# Side-chain swaps in a minibinder against a spore coat protein U/FanG domain

An arginine on a target loop was the most distinctive residue of this site: in the starting model, it formed salt bridges with two acidic binder side chains while its backbone hydrogen-bonded to the binder's. The target was a spore coat protein U/FanG domain-containing protein, and its partner was a 74-residue minibinder. All structures and binding outcomes here were computed rather than measured.

Target sequence: MNRSSILLLSLGPLLLPAATVHGTTTGFIQARLVISAACQIDSGDQPPATLGNPGLMDFGDRGPNWDQPLRTRVDEAGGEGSLQISCTPEVRAFNVRINGGLNGSDGVRRLSNGRETIPYQLAVDPGGNSRYGIGQARAFTIRGTEQIPIPIYGVVVAQPRALPAGLYRDTLRVTLDW

Starting binder: HITRELLFEVVQYDGETKESYLIKVFRYTDDDGNVEYRYTANNVDSDEISDEEYDIEELEEETLEVILEFIAAA

A model of the two together, with the target as the first chain:
């Protein structure tokens, strides 16, 4: 038992390949856009107004009296056509309310030059038959489109008596709700 | 005896025809309490006003659905 157990360990050069480490990392970017169900007044390329699109109703230049009613339409500011509204597809109906303006009294809207007033009416139709009552809701429904014209017509009754010269104006607030 | 009442008005814009219509919906109630709904429709830009009434079931399906919702809310 027991002999020479001396083992010579010869270490030659170890030819190990250099370890190369490769790694990959992956991440995700979330993209989000939220579109709320809503209506808005179209303003073209102009900055949006706080309450919506300013329109213009212009009865034009007239003499001091007229024997026929004056009629005109509310147009988009810039004069391109009727006032337009865009709604998301799930909005099928909405209400339009128009206030009494700056000079309204006794349920009547009035243009004013600061001293004199001229009564006028707002209607859905050019004949003045279906009115926008002061502060009253006018219901609208939409079929098959995203862009809706809002017909608003102004009518000034015949004025046989001469009125003073000047600029007769009013300012109306239009409210949409859905 | 039949009672006729104007229930509501609505302005409809038709995106296919590009026209707006004033729709008036009437409710007819007989002595037994049976109810029928009829409507008139006139282009808002027309000089002529038609009083012709039609049963609401003659409305196109999408329009009828909306009109029925207004009736239910009336």
């Amino acid at each position: 038992m027991n002999r020479s157990s001396i083992l010579l360990l010869s270490l030659g050069p170890l030819l190990l390949p250099a370890a190369t480490v490769h790694g990959t990392t992956t991440g995700f970017i979330q993209a989000r856009l939220v579109i709320s169900a809503a209506c808005q007044i179209d303003s073209g390329d102009q900055p949006p107004a706080t309450l919506g699109n300013p329109g213009l109703m212009d009865f034009g230049d007239r003499g001091p009296n007229w024997d026929q009613p004056l009629r005109t339409r509310v147009d988009e500011a810039g004069g391109e056509g009727s006032l337009q509204i865009s709604c998301t597809p799930e909005v099928r109906a909405f209400n339009v309310r128009i206030n009494g303006g700056l000079n309204g009294s006794d349920g009547v809207r009035r243009l004013s030059n600061g001293r004199e007033t001229i009564p006028y009416q707002l209607a859905v139709d050019p004949g003045g038959n279906s009115r926008y009552g002061i502060g009253q809701a006018r219901a609208f429904t939409i079929r098959g489109t995203e862009q809706i014209p809002i017909p608003i017509y102004g009518v000034v009754v015949a004025q046989p008596r001469a009125l003073p010269a000047g600029l007769y104006r009013d300012t109306l607030r239009v409210t949409l709700d859905w | 005896h039949i009672t006729r009442e104007l229930l509501f008005e609505v302005v409809q814009y038709d995106g296919e025809t590009k026209e707006s219509y004033l729709i008036k919906v009437f409710r007819y109630t007989d002595d037994d309490g049976n109810v029928e709904y009829r409507y008139t429709a006139n282009n808002v830009d027309s000089d002529e006003i038609s009083d012709e009434e039609y049963d609401i079931e003659e409305l196109e399906e999408e329009t009828l659905e909306v009109i029925l919702e207004f009736i239910a809310a009336a």

The binder's first strand paired with a target strand, its Val11 and Tyr13 making backbone hydrogen bonds to target Ala139, Thr141 and the loop arginine, Arg143. Binder Asp14 and Glu60 supplied the salt bridges to Arg143, while Glu9 and Glu65 paired with target Arg138 and Arg92, respectively. Each variant was made from, and compared with, the best design so far.

## Q12N/G15S

Q12N/G15S appeared inconsequential for predicted binding. Binder Gln12 had rested against target Thr141 and Arg143, whereas the shorter Asn12 hydrogen-bonded to Thr141. In the following loop, Ser15 kept glycine's backbone bond to target Arg143, added another hydrogen bond to that backbone and touched Gly144 and Glu146. Polar contacts compete with water, which may explain why they brought no advantage. The starting design stayed.

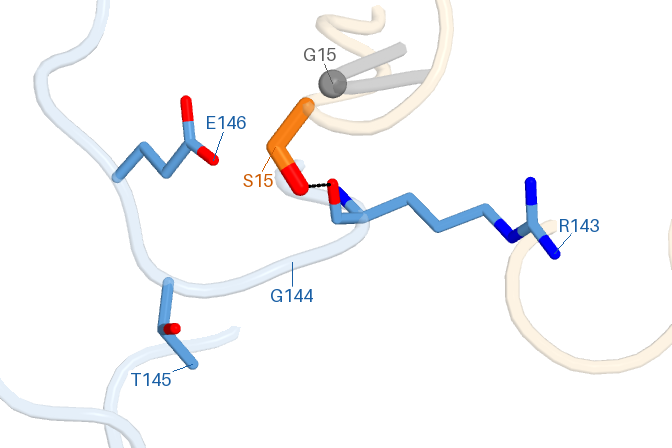
G15S is shown with the old residue in gray, the new side chain in orange and target Arg143 through Glu146 in blue. Throughout, dashed lines are the polar contacts of just the one model drawn; the text goes by what most predictions agree on, which may be fewer bonds.

## Q12H/D14G

Q12H/D14G marked no real change in computed binding. On the first strand, His12 traded glutamine's packing for a hydrogen bond to target Thr141, and Gly14 gave up the salt bridge to Arg143. That bridge therefore seemed dispensable, unless the histidine compensated for it. Neither swap was kept.

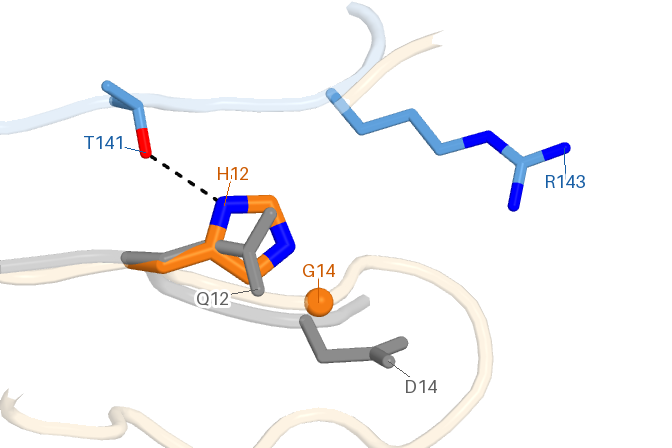
Q12H and D14G are shown beside target Thr141 and Arg143.

## V11R/D14A/E62R

V11R/D14A/E62R rendered the binder far less potent in the prediction and was discarded. No reliable bound arrangement emerged, leaving only the old contacts as clues. Binder Val11 had nestled against target Val124 and Phe140, Asp14 had paired with Arg143, and helix residue Glu62 had grazed that arginine. Putting a charge on a hydrophobic patch, while making the binder more positive near target arginines, plausibly disrupted docking.

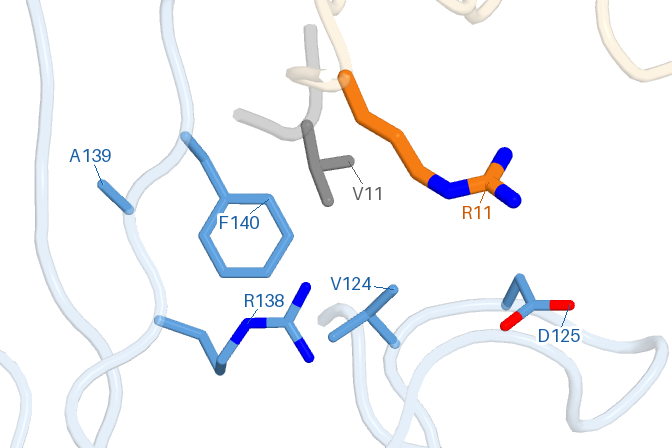
V11R is shown with target Val124, Asp125, Arg138, Ala139 and Phe140.

## V10I/Y13D/T63E

The V10I/Y13D/T63E variant was expected to bind far less strongly and was dropped. It could not be placed on the target with confidence. Previously, binder Val10 had lain across target Ala139 through Thr141, Tyr13 had covered Thr145, Ile148 and Pro149, and Thr63 in the helix had brushed Arg143. Replacing the aromatic ring with a small, charged strand residue was a likely cause, though it was not tested alone.

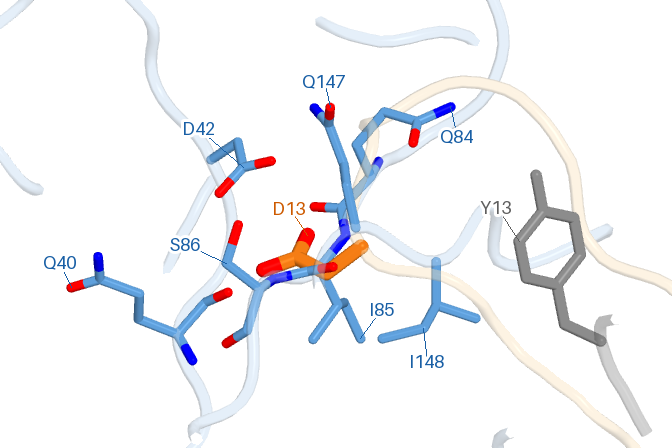
Y13D is shown with the variant laid onto the earlier design's pose, with target residues including Gln84, Ile85, Gln147 and Ile148.

## D14V/V44A

With D14V/V44A, predicted affinity decreased. Binder Val14 could not form aspartate's salt bridge to target Arg143, and loop residue Ala44 only skimmed Val124, against which valine had packed. Since losing Asp14 had been tolerated in Q12H/D14G, suspicion fell on the reduced hydrophobic contact at position 44, although valine at 14 might have carried its own cost. The starting design remained in place.

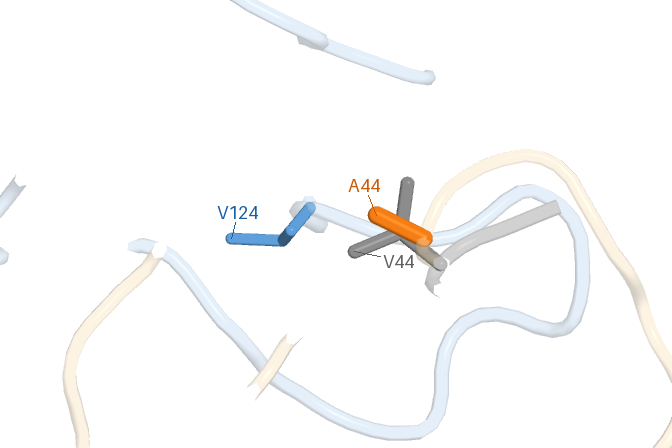
V44A is shown next to target Val124.

## S20W/T63D

S20W/T63D appeared beneficial to modelled binding. Ser20, on the binder's second strand, had scarcely reached target Pro149, but Trp20 spread across Val124, Phe140, Pro149 and Pro151. In the helix, Asp63 turned threonine's glancing contact with target Arg143 into a salt bridge.

Both changes made chemical sense: a broad indole ring can shield nonpolar surface from water, and a carboxylate complements arginine. Their shares of the gain could not be separated, and both were carried forward in the best design so far.

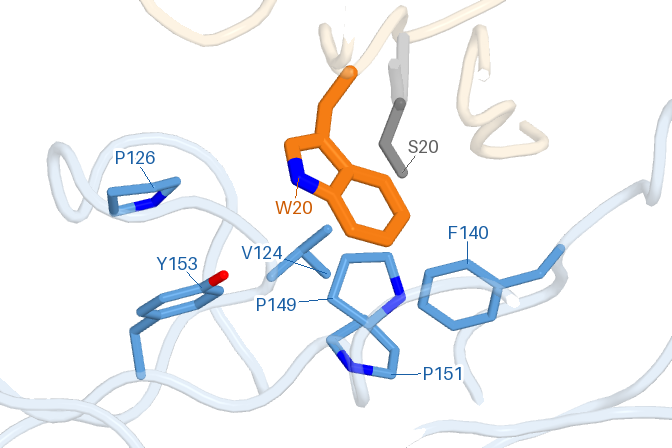
S20W is shown among target Val124, Pro126, Phe140, Pro149, Pro151 and Tyr153.

## E9W/D45V

E9W/D45V was a predicted regression from the best design so far. Binder Glu9, by now only brushing target Arg138, became a tryptophan lying against Ser130 and Arg138. Loop residue Asp45 had sat near the like charge of target Asp125, whereas Val45 touched Pro126. These changes looked attractive locally, but binder Trp20 lost contact with target Val124, a possible reason for the decline. The swaps were left behind.

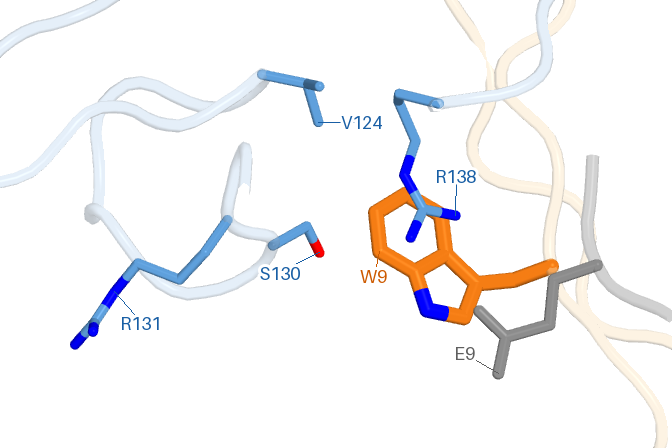
E9W is shown with target Val124, Ser130, Arg131 and Arg138.

## H1D/L22A/D45Y

H1D/L22A/D45Y made the binder less potent in the model and was not kept. Binder position 1 had no lasting target contact before or after, and Ala22 on the second strand lost leucine's faint touch on Arg138. Tyr45 left aspartate's charge behind and leaned on target Pro126 and Tyr153. Yet binder Trp20 again parted from target Val124, and Val44 lost a backbone hydrogen bond to Asn129, suggesting that new packing came at the expense of old.

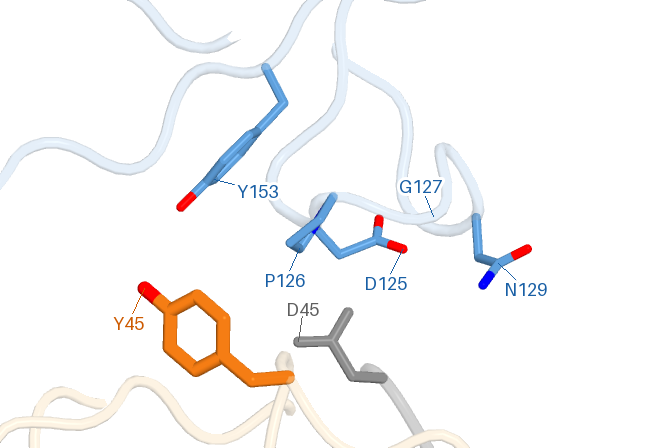
D45Y is shown near target Asp125, Pro126, Gly127, Asn129 and Tyr153.

## D47E/L68E

The D47E/L68E variant was predicted to bind about as strongly as the best design so far. Neither binder position, 47 in a loop or 68 in the helix, engaged the target steadily with its old or new side chain, which fitted the neutral result. The pair was not adopted.

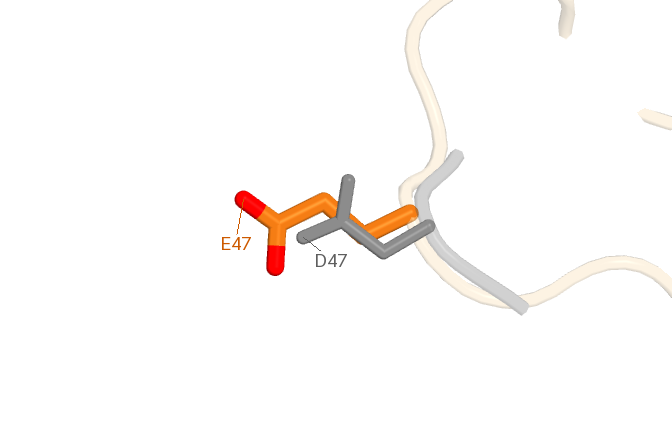
D47E is shown with no target residue close enough to be drawn.

## E9F/V10S

With E9F/V10S, computed affinity fell sharply, and the variant was rejected. It gave no trustworthy complex. Beforehand, binder Glu9 had lightly touched target Arg138 and Ala139, and Val10 had packed against Ala139 and Thr141. Serine offers less nonpolar surface and favors strands less than valine does, so it may have weakened the pairing strand. Removing the acid near Arg138 could also have contributed.

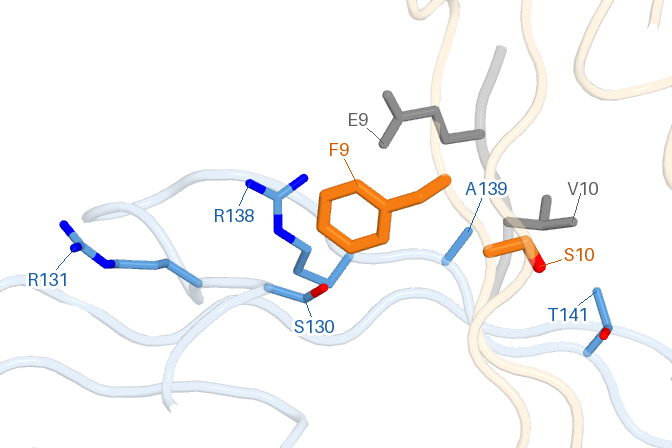
E9F and V10S are shown with target Ser130, Arg131, Arg138, Ala139 and Thr141.

## E9W/V11W/E16Y

E9W/V11W/E16Y appeared detrimental to predicted binding. Binder Trp9, like the glutamate before it, only grazed target Arg138. Trp11 retained valine's contacts and extended to target Ser130 and Arg138, while loop residue Tyr16 exchanged a faint contact with Glu146 for packing on Gly144. Binder Trp20 once more lost target Val124, perhaps because two tryptophans competed for the same patch. None of the swaps went forward.

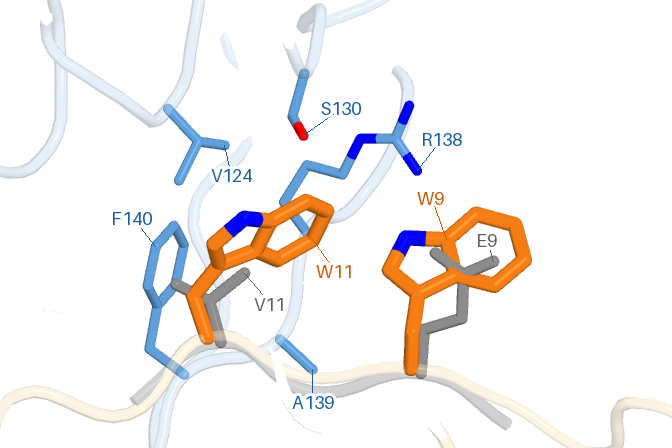
V11W and E9W are shown beside target Val124, Ser130, Arg138, Ala139 and Phe140.

## Y21H/L68E/F70M

Y21H/L68E/F70M was a computed improvement and became the best design so far. Binder positions 21, on the second strand, and 68, in the helix, had no steady target contact in either form. Helix residue Phe70 had rested on target Ala93 and Ala139, whereas Met70 hardly reached Ala139.

These direct contacts did not explain the gain. Elsewhere, binder Val10 picked up target Phe140 and Trp20 picked up Asp125, so the binder may have settled differently. All three swaps were retained.

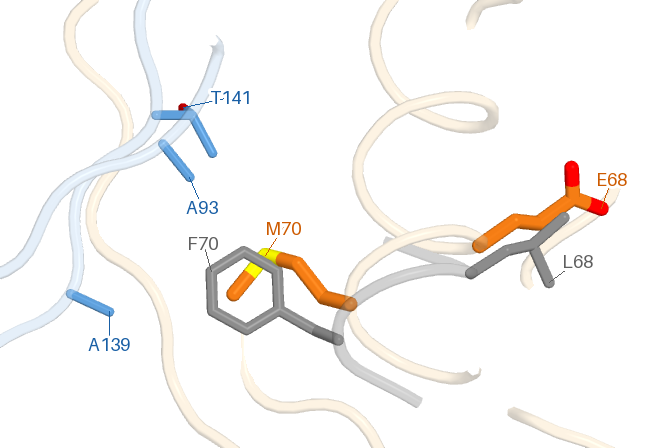
F70M and L68E are shown with target Ala93, Ala139 and Thr141.

## V11Y/G15N/E69Q

V11Y/G15N/E69Q left the binder's predicted potency essentially unchanged. Binder Tyr11 preserved valine's contacts, reached target Arg138 and hydrogen-bonded to Ser130. Asn15 bonded to target Glu146, which glycine had only brushed, but Gln69 in the helix lost glutamate's salt bridge to Arg92. Gains and losses may have cancelled, and position 11 seemed able to accommodate a ring. The variant was set aside.

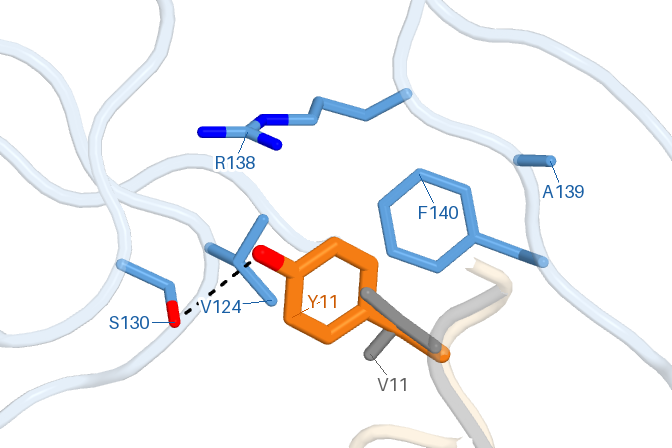
V11Y is shown among target Val124, Ser130, Arg138, Ala139 and Phe140.

## E62K/E69Y

The E62K/E69Y variant was expected to bind much less strongly and was dropped. On the binder's helix, Glu62 had skimmed target Arg143 and Glu69 had paired with Arg92, but neither replacement held any contact. Binder Trp20 also lost target Val124 and Asp125. Because the previous variant had survived without the Arg92 bridge, that loss alone seemed insufficient. The larger shift toward positive charge, facing two arginines, was a plausible explanation.

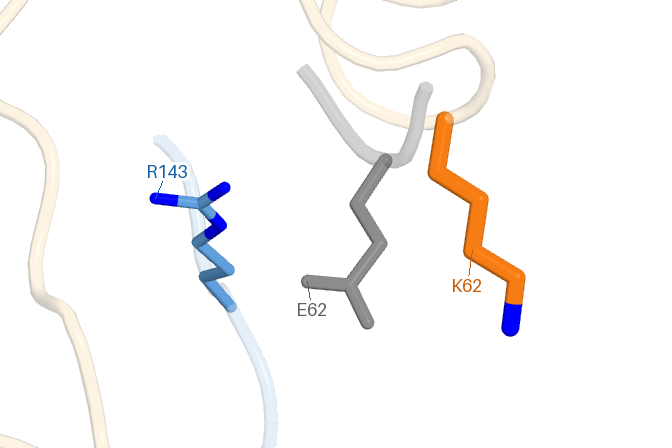
E62K is shown next to target Arg143.

## Q12D/W20S/S46D

With Q12D/W20S/S46D, modelled affinity decreased. Binder Asp12 made a hydrogen bond to target Thr141, which glutamine had only grazed, and loop position 46 stayed out of contact. Ser20 surrendered tryptophan's broad coverage of target Val124, Asp125, Pro126, Phe140, Pro149 and Pro151, keeping just a light touch on Pro149. Uncovering this patch was the likeliest cost, and the variant was not kept.

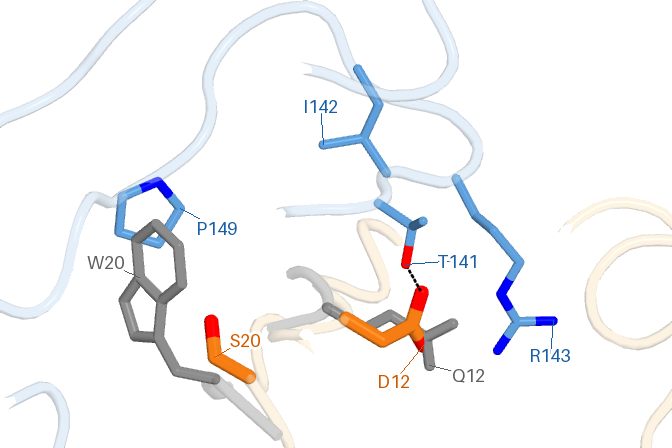
W20S and Q12D are shown with the old binder laid onto the new pose, beside target Thr141, Ile142, Arg143 and Pro149.

## V11I/W20S/S46D

V11I/W20S/S46D appeared severely detrimental to computed binding and was discarded. Binder Ile11 reproduced valine's packing and backbone bonds, Asp46 again found no partner, and Ser20 held none of tryptophan's contacts. The shared loss of Trp20 strengthened the case for that ring. The steeper fall than in the previous variant could have reflected the isoleucine or the absence of Asp12, a question the contacts did not settle.

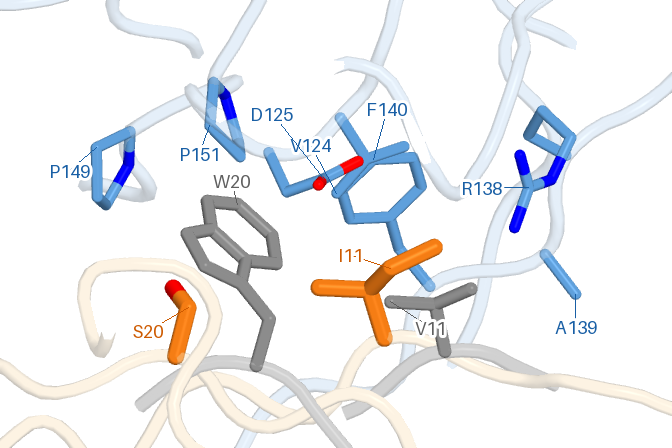
V11I and W20S are shown with target residues including Val124, Phe140, Pro149 and Pro151.

## Q12D/L59F

Q12D/L59F was a predicted improvement on the best design so far, and both swaps were kept. Where binder Gln12 had made only glancing contacts, Asp12 hydrogen-bonded to target Thr141 and formed a salt bridge with Arg143. Binder Glu9 also regained its bridge to target Arg138, and Tyr13 gained backbone bonds to Thr141 and Arg143, although Trp20 gave up some packing.

A short acid serving both a hydroxyl and an arginine offered the simplest explanation. Loop position 59 made no steady target contact as leucine or phenylalanine, but an indirect contribution remained possible.

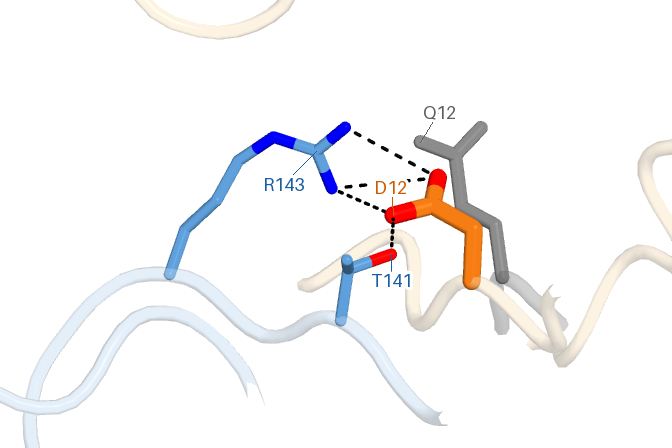
Q12D is shown beside target Thr141 and Arg143.

## V44F/D45L

V44F/D45L rendered the binder far less potent in the prediction and was rejected. In the binder's loop, Val44 had touched target Asp125, while Phe44 also reached Val124, Pro126 and Pro151. Leu45 lay against target Pro126, as aspartate had. Binder Trp20 lost its hydrogen bond to the backbone of target Pro149, so the new ring may have crowded it, though the contacts did not fully account for so large a drop.

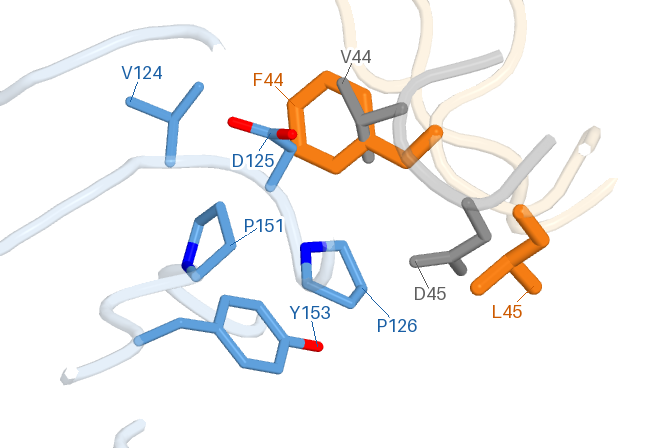
V44F and D45L are shown with target Val124, Asp125, Pro126, Pro151 and Tyr153.

## The final design

The overall best design carried Q12D/S20W/Y21H/L59F/T63D/L68E/F70M. It was predicted to bind far better than the starting design, and its interface was modelled with confidence.

Final binder: HITRELLFEVVDYDGETKEWHLIKVFRYTDDDGNVEYRYTANNVDSDEISDEEYDIEEFEEEDLEVIEEMIAAA

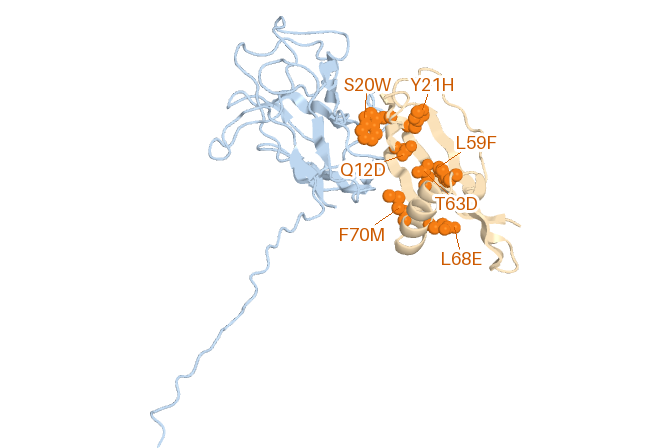
The whole final complex is shown with the target in pale blue, the binder in pale orange and the side chains that differ from the start as orange spheres.

## What this target wanted from a binder

The predictions favored a binder strand paired with target Ala139 through Arg143, carrying valines at positions 10 and 11 and an aromatic Tyr13 against target Ile148 and Pro149. Beside it, they favored a large ring at binder position 20, where tryptophan covered target Phe140 and Pro151. Around this nonpolar center, acids answered the target's arginines: binder Glu9 met Arg138, Asp12 met Arg143, and Asp63 met both Arg92 and Arg143. Valine and aspartate remained the preferred pair at loop positions 44 and 45.

Because swaps always came in groups, the cautions about individual positions were inferences. Predicted binding suffered in variants that put positive charge at binder position 11 or 62, placed small polar residues at 10, 13 or 20, introduced tryptophan at 9 or 11, resized Val44 or made position 45 hydrophobic. Extra contacts were no guarantee of a computed gain, particularly when they disturbed those of Trp20.